Design review of a minibinder against a STAS/SEC14 domain-containing protein from Cytophagales

Target sequence: MILYQKPYLTIEHDESLSCLIQRWKGFATSDQFREGIKQSVLYFEEKKINKLISDTKDFAVVKKDDTDWVASHATPIMVKNGLKYMAFILPTNVFTQVSVNNFKSKADDILQIQYFDDYSKAIHWLSSL

Starting binder: QKKYFYFSEASKKLYEVIAELAEDIDNEELIDEALKVYKALGGTEEEFEKMLDEARKAYKELQ

Computed backbone of the complex, before any changes:
């Protein structure tokens, strides 16, 4: 079910997998990026979700300040509301991969993050849990 | 045939140089260094130039 749709972001809910799926595409400003993340937080607060796919394969770049904000602010709220397993589908652009590399969480023992180059591999992992 | 360097030890140098270059995207010395490391990891100059051009465009839009 599509919950949120913009040119740069589609958010879907897979009820059978208890998973929220962020599909990032192209380019988003800092405001647009953070708004998409805030929407994801709201869905964790409203729904029974313990898995997240962040698909950034075709996404351009994200500022360091924005990835720092996600790691320090948004992710802890999602973990408080049930997030346990996160699949991160890596961007093809190495400049965007640096932003992903900056994403580290003090909650590693309460959130398992795995990185993939392929959506099917991410789904396979999450389905095995 | 994708060159995904999944935060490996071999890719640490590349990500360090790319992080510095992102703060000064037109720095010719950092561009040359990043390209050398990318090629040593099996990448091509054409791939790197395309990715750099995309990043420059996006960084200008973020400003």
């Amino acid at each position: 079910m599509i919950l949120y749709q913009k040119p740069y972001l589609t958010i879907e809910h897979d009820e059978s997998l208890s998973c929220l799926i962020q599909r990032w595409k192209g380019f988003a400003t800092s405001d647009q990026f953070r708004e998409g993340i805030k929407q994801s937080v709201l869905y964790f607060e409203e729904k029974k979700i313990n898995k997240l796919i962040s698909d950034t394969k075709d996404f351009a770049v994200v500022k360091k300040d924005d990835t720092d904000w996600v790691a320090s602010h948004a992710t802890p709220i999602m973990v408080k509301n049930g997030l346990k397993y996160m699949a991160f589908i890596l961007p093809t652009n190495v400049f965007t991969q640096v932003s992903v590399n900056n994403f580290k969480s003090k909650a590693d023992d309460i959130l398992q993050i795995q990185y993939f180059d392929d959506y099917s591999k991410a789904i396979h992992w999450l389905s095995s849990l | 045939q994708k060159k995904y360097f999944y935060f490996s030890e071999a890719s640490k140098k590349l990500y360090e140089v790319i992080a510095e270059l992102a703060e000064d995207i037109d720095n010719e010395e950092l561009i040359d260094e990043a390209l050398k490391v990318y090629k040593a990891l099996g990448g091509t100059e054409e791939e790197f130039e395309k990715m750099l051009d995309e990043a420059r465009k996006a960084y200008k839009e973020l400003q």

All structures and effects on binding described here were computed, and none has been tested experimentally.

Candidate 1. Methionine in place of the binder's Ala19, compared with the starting design, was predicted to reduce affinity sharply. Ala19, in helix 1, had only grazed target Val98, and the variant could not be placed reliably on the target. A long side chain may not have fitted there. The starting design remained the current lead.

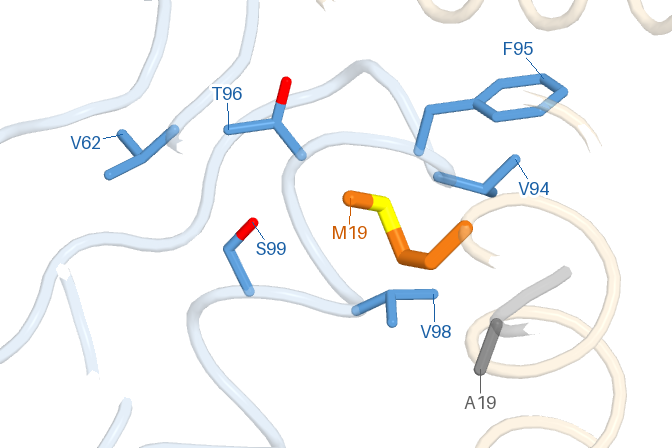
Methionine in place of Ala19, overlaid on the earlier pose near target Val94, Phe95 and Val98, with the old side chain gray, the new one orange and target residues blue. Only one of the repeated predictions is pictured each time, with dashes for its possible hydrogen bonds; only those that persist from model to model count as bonds in the text.

Candidate 2. The variant with tyrosine in place of Phe48 and arginine in place of Glu54 was expected to bind far less avidly than the current lead. In helix 3, Phe48 had rested against target Phe95, and Glu54 had hydrogen-bonded to target Asn93. No dependable binding geometry emerged, so the added hydroxyl and the charge reversal could not be judged separately. Neither was kept.

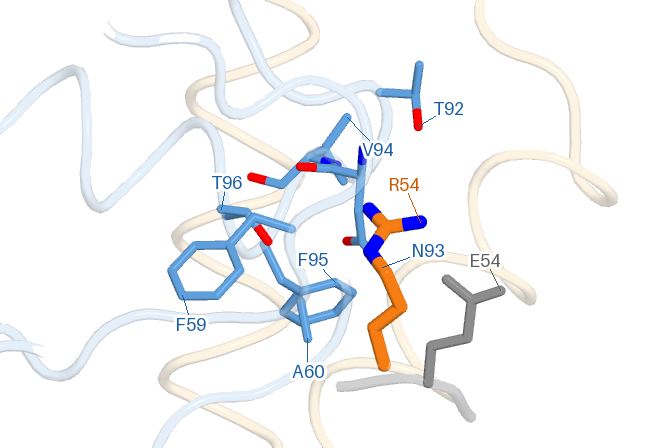
Arginine in place of Glu54, overlaid on the earlier pose near target Thr92, Asn93 and Phe95.

Candidate 3. With arginine in place of Tyr4, the predicted strength of binding grew substantially. Tyr4, in the N-terminal loop, had brushed target Leu90 and Asp117. Arginine made no lasting contact, but the binder's Tyr6 now lay against target Gln97. Exchanging the ring for a flexible side chain may have let the loop settle better. This became the current lead.

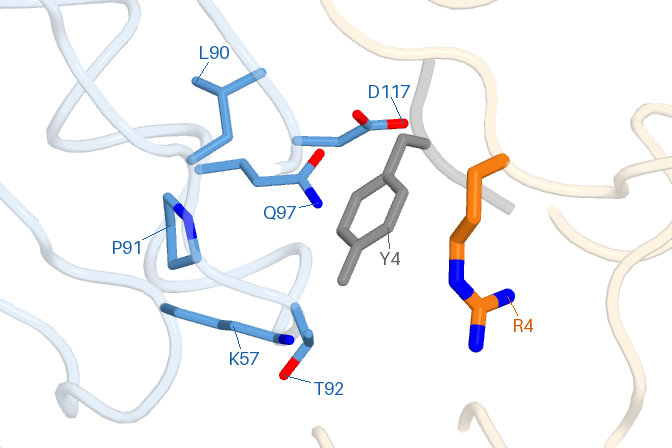
Arginine in place of Tyr4, with target Leu90, Gln97 and Asp117.

Candidate 4. Leucine in place of Tyr15, glutamate in place of Ala19 and asparagine in place of Leu52 were together predicted to reduce affinity greatly relative to the current lead. In helix 1, Tyr15 had hydrogen-bonded to target Gln97 and packed against it and Val98, which Ala19 also skimmed. Leu52, in helix 3, had contacted target Phe95. The complex could not be modeled convincingly, and all three were dropped. Polar groups beside hydrophobic target residues were a plausible, unisolated cause.

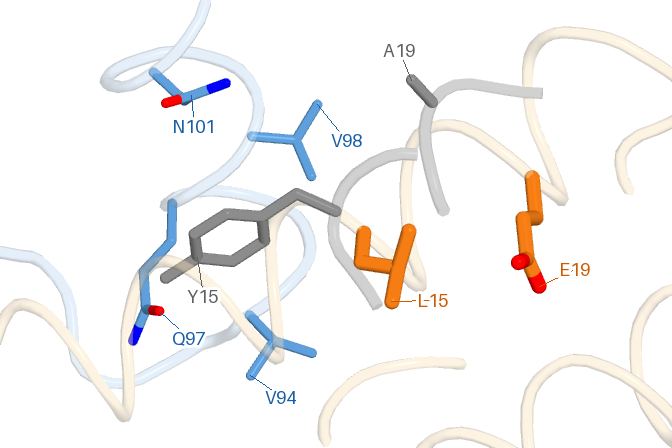
Leucine in place of Tyr15 and glutamate in place of Ala19, overlaid on the earlier pose near target Gln97 and Val98.

Candidate 5. The variant with phenylalanine in place of Ala19 and methionine in place of Ala55 was expected to bind much less avidly than the current lead. Ala19 had sat at the edge of target Val98, and Ala55, in helix 3, against target Phe95. Either larger side chain could have crowded the interface, but no trustworthy pose was available to show which. The current lead was retained.

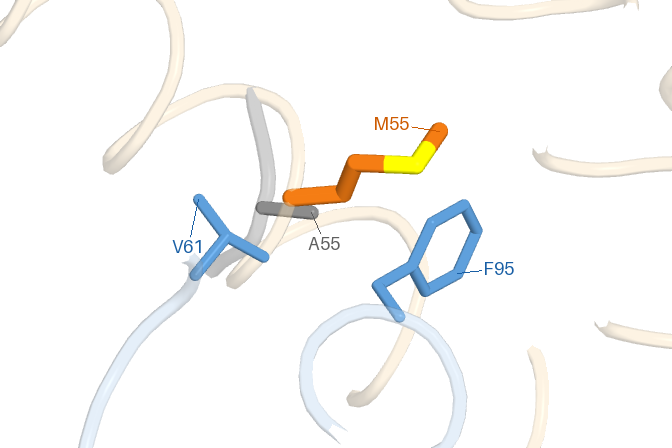
Methionine in place of Ala55, overlaid on the earlier pose near target Val61 and Phe95.

Candidate 6. With leucine in place of Tyr6 and alanine in place of Tyr15, the computed strength of binding grew. Tyr6, in the loop, had packed against target Leu90, Gln97 and Asp117, whereas leucine just reached Leu90. Alanine in helix 1 gave up Tyr15's hydrogen bond to target Gln97 and its packing on Gln97 and Val98. The contacts did not explain the gain, though both tyrosines were evidently dispensable. The pair was carried forward.

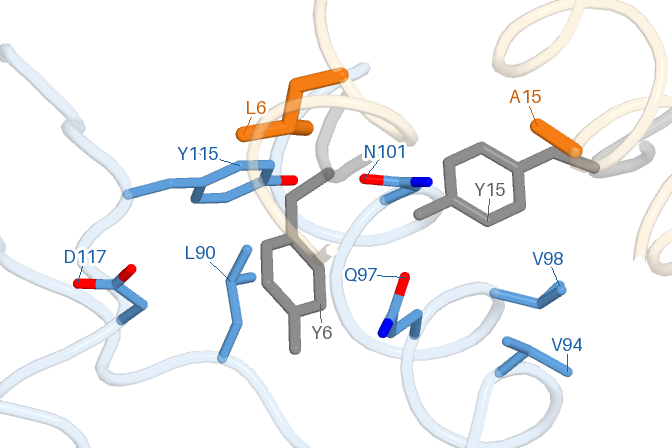
Leucine in place of Tyr6 and alanine in place of Tyr15, with target Leu90, Gln97, Val98 and Asp117.

Candidate 7. Tyrosine in place of Leu52 and lysine in place of Glu61, compared with the current lead, were predicted to enhance affinity. Both helix 3 positions kept their target partners, Phe95 for Tyr52 and Phe27 for Lys61, while the binder's Glu54 lost its hydrogen bond to target Asn93. Tyrosine offers a broad face to another ring, and lysine generally suits an aromatic neighbor better than glutamate, so either could have helped. Both entered the current lead.

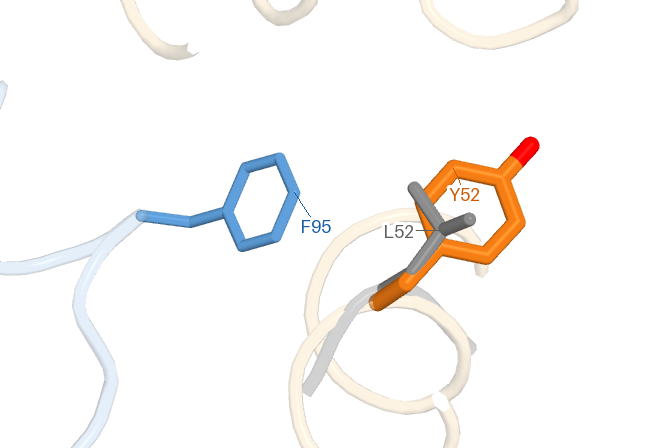
Tyrosine in place of Leu52, with target Phe95.

Candidate 8. The variant with glutamine in place of Phe7 and threonine in place of Glu54 was expected to bind far less avidly than the current lead. Phe7, in the loop, had lain against target Asn101 and Tyr115, while Glu54 had hardly reached target Asn93. Neither replacement held a contact, the binder shifted, and its Leu62 left target Val61. Losing an aromatic anchor seemed the likelier cause, although it was not tested alone. The pair was discarded.

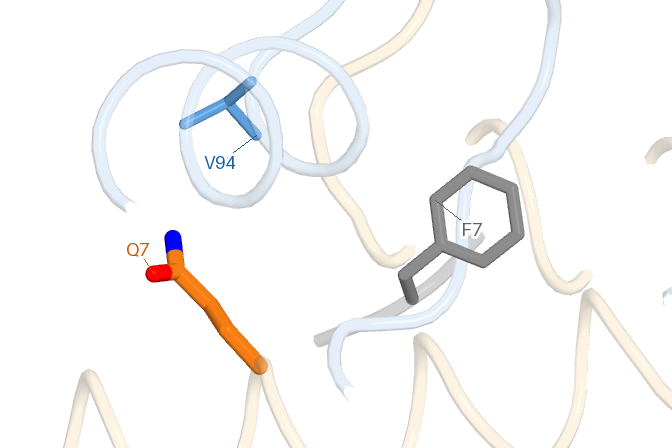
Glutamine in place of Phe7 near target Val94, with the earlier binder overlaid on the new pose.

Candidate 9. With isoleucine in place of Ala22, the predicted strength of binding persisted at about the same level. Alanine at this helix 1 position had made no consistent contact. Isoleucine reached target Phe95 and Val98, and the binder's Met51 also met Phe95. The extra hydrophobic packing brought no clear benefit, perhaps because Phe95 was already well covered. The current lead kept alanine.

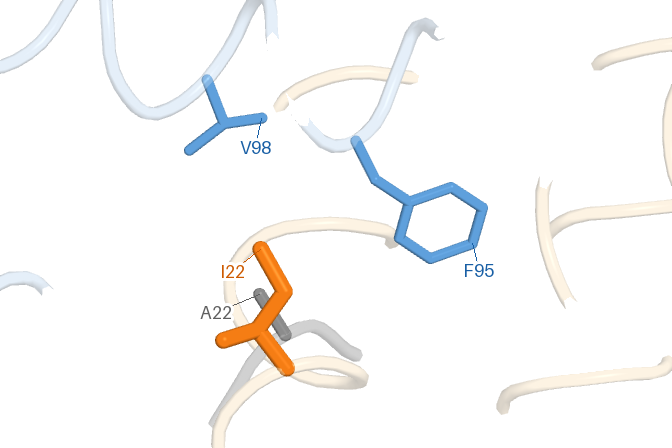
Isoleucine in place of Ala22, with target Phe95 and Val98.

Candidate 10. Methionine in place of Arg4, glutamate in place of Lys36 and leucine in place of Lys61 were jointly predicted to enhance affinity over the current lead. Met4 kept the loop's backbone hydrogen bond to target Gln97, which Arg4 had by then formed, and added packing against target Val94. Leu61 stayed on target Phe27, and position 36, in helix 2, had no stable target contact with either residue. Nonpolar side chains plausibly suited Val94 and Phe27 better than charged ones, but no mutation could be credited alone. All three were adopted.

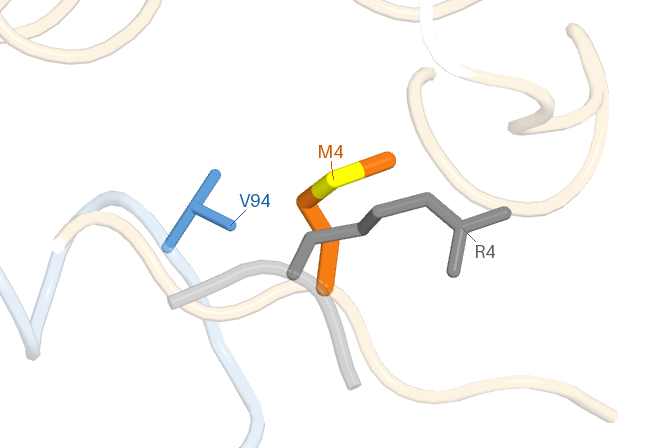
Methionine in place of Arg4, with target Val94.

Candidate 11. The variant with phenylalanine in place of Leu62 was expected to bind less avidly than the current lead. Near the end of helix 3, leucine had nestled among target Phe27, Thr29, Val61 and Lys63. The ring traded Thr29 for target Val62, and the binder's Met51 picked up target Phe95. A flat ring apparently matched this site less well than branched leucine, which was retained.

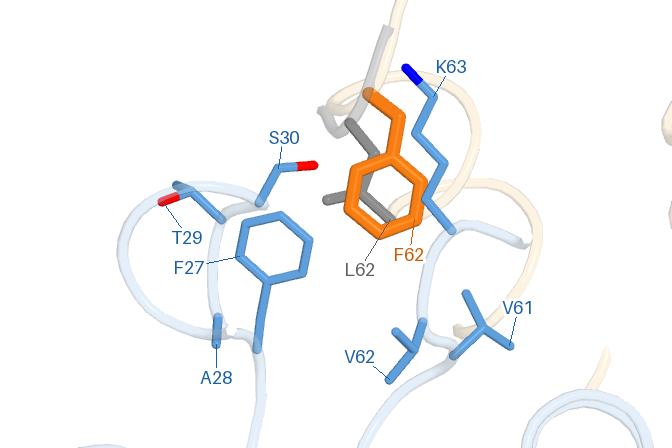
Phenylalanine in place of Leu62, with target Phe27, Thr29, Val61, Val62 and Lys63.

Candidate 12. With asparagine in place of Leu62, the modeled strength of binding shrank. Asparagine kept target Phe27, Thr29 and Lys63 and hydrogen-bonded to the backbone of target Ser30, but lost Val61. The binder's Met51 again reached target Phe95. Taken with the phenylalanine result, this suggested that the site favored both the shape and the hydrophobicity of leucine, so it stayed.

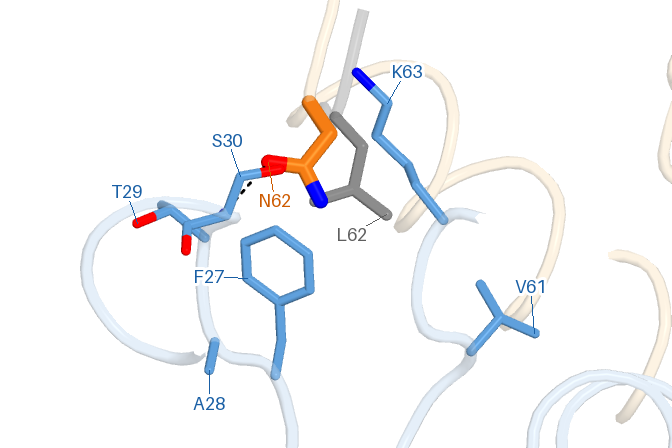
Asparagine in place of Leu62, with target Phe27, Thr29, Ser30, Val61 and Lys63.

Candidate 13. Threonine in place of Ala19 and lysine in place of Leu61, compared with the current lead, were predicted to reduce affinity severely. Ala19 had lightly touched target Val98, and Leu61 had covered target Phe27. The variant found no credible pose and was set aside. Lysine had been tolerated at position 61 earlier, so suspicion fell more on threonine, which is bulkier than alanine and less suited to a helix.

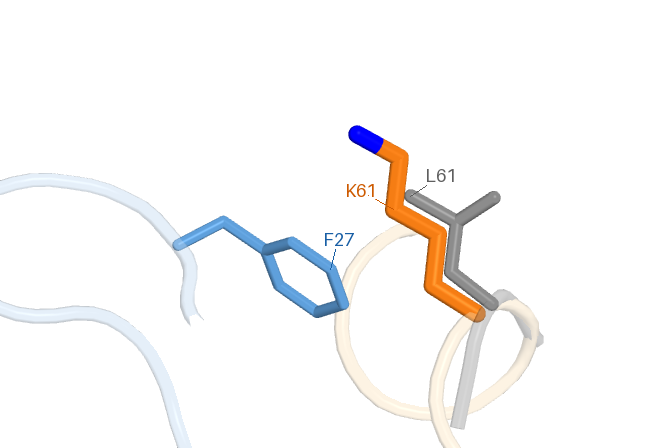
Lysine in place of Leu61, overlaid on the earlier pose near target Phe27.

Candidate 14. The variant with alanine in place of Lys3, isoleucine in place of Phe7 and phenylalanine in place of Glu54 was expected to bind much less avidly than the current lead. In the loop, Lys3 had held no regular contact, while Phe7 had packed against target Leu90 and Tyr115. Glu54 had only skirted target Asn93. No reliable complex resulted, and nothing was kept. Losing the Phe7 ring was again a plausible cause, but again position 54 had changed with it.

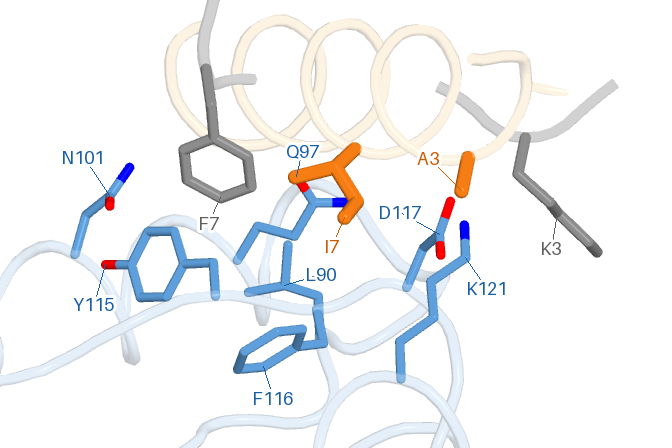
Isoleucine in place of Phe7 and alanine in place of Lys3, overlaid on the earlier pose near target Leu90, Tyr115 and Asp117.

Candidate 15. With phenylalanine in place of Lys3 and aspartate in place of Glu23, the predicted strength of binding shrank. Phe3 gave the loop a new contact with target Thr92, while shortening Glu23, in helix 1, removed a faint one with target Lys64. The binder's Phe7 also gained target Lys104, and Met51 gained target Phe95. These mostly added contacts did not account for the decline. The current lead stood.

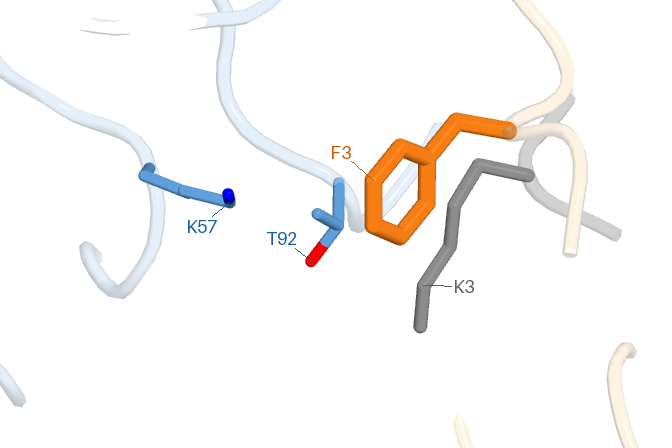
Phenylalanine in place of Lys3, with target Lys57 and Thr92.

Candidate 16. Phenylalanine in place of Lys3, aspartate in place of Met51 and lysine in place of Leu61 were predicted to reduce affinity steeply relative to the current lead. Lys3 had been free of lasting contacts, and Leu61 had lain on target Phe27. Met51, in helix 3, had packed against target Asn93 and Val94, with a backbone hydrogen bond to Asn93. The variant's placement was too uncertain to interpret, and it was dropped. The other two mutations had each appeared in well-defined complexes, which tentatively implicated the short, charged aspartate beside Val94.

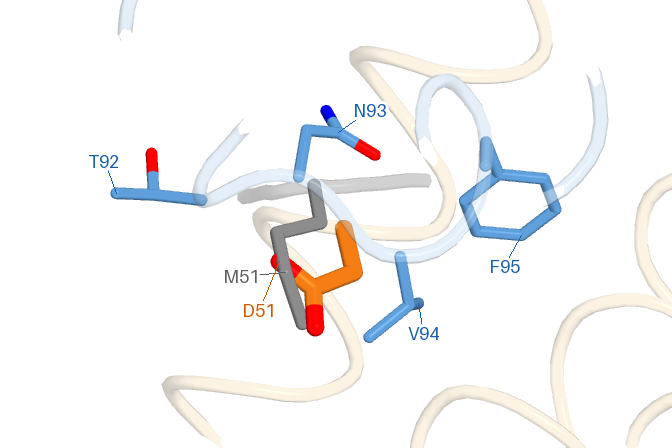
Aspartate in place of Met51, overlaid on the earlier pose near target Asn93, Val94 and Phe95.

Candidate 17. The variant with leucine in place of Ala58 was expected to bind far less avidly than the current lead. Alanine, in helix 3, had sat against target Phe27. Leucine kept that contact and also reached target Ala60, but its bulk may have kept the helix from seating closely. Alanine was retained.

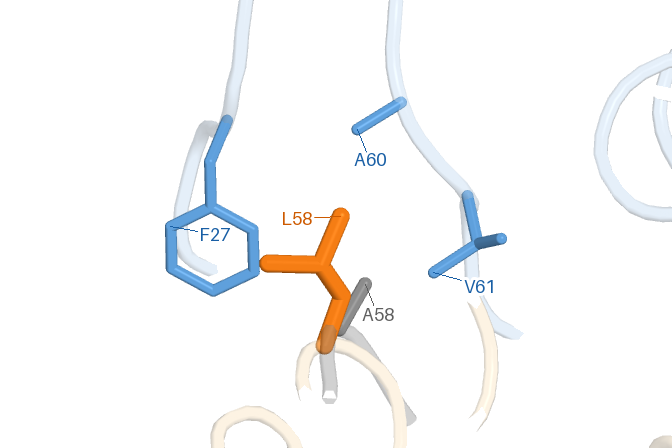
Leucine in place of Ala58, with target Phe27, Ala60 and Val61.

The best design overall was candidate 10, which had a confidently modeled interface and was predicted to bind far better than the start. It differed by Met4, Leu6, Ala15, Glu36, Tyr52 and Leu61.

Final binder: QKKMFLFSEASKKLAEVIAELAEDIDNEELIDEALEVYKALGGTEEEFEKMYDEARKAYKLLQ

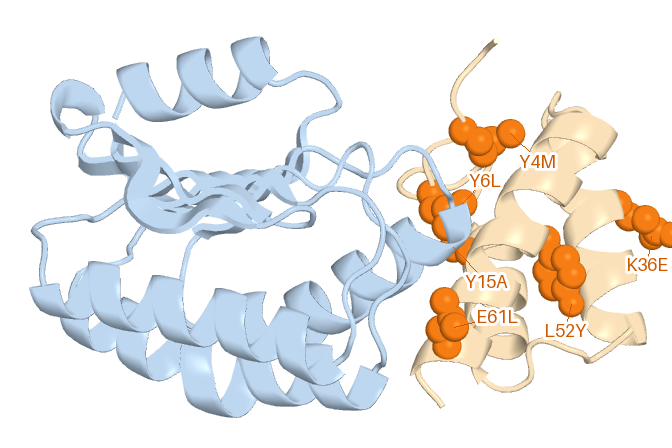
The final complex, with the target pale blue, the binder pale orange and side chains that differ from the start as orange spheres.

The predictions favored a largely hydrophobic binder meeting three target regions. Target Phe95 was surrounded by the binder's Ile18, Leu21, Ile25, Phe48, Tyr52 and Ala55, with Ile18 also covering target Val94 and Val98. Beside it, Met51 packed against target Asn93 and Val94 and made a backbone hydrogen bond to Asn93. Around target Phe27 and Val61, the models favored small Ala58, Tyr59, and leucines at binder positions 61 and 62. In the N-terminal loop, flexible or aliphatic Met4 and Leu6 met target Val94 and formed backbone hydrogen bonds to Gln97, while aromatic Phe5 and Phe7 lay on target Leu90, reaching Asp117 and Tyr115 respectively.

Single mutations argued against tyrosine at binder position 4, bulk at 19 or 58, and an aromatic or polar replacement at 62. Combined mutations suggested, less firmly, keeping Phe7 and Ala55 and avoiding polar residues at 51 and 52. Added contacts alone were a poor guide, and the predictions appeared to favor side chains sized to the available space.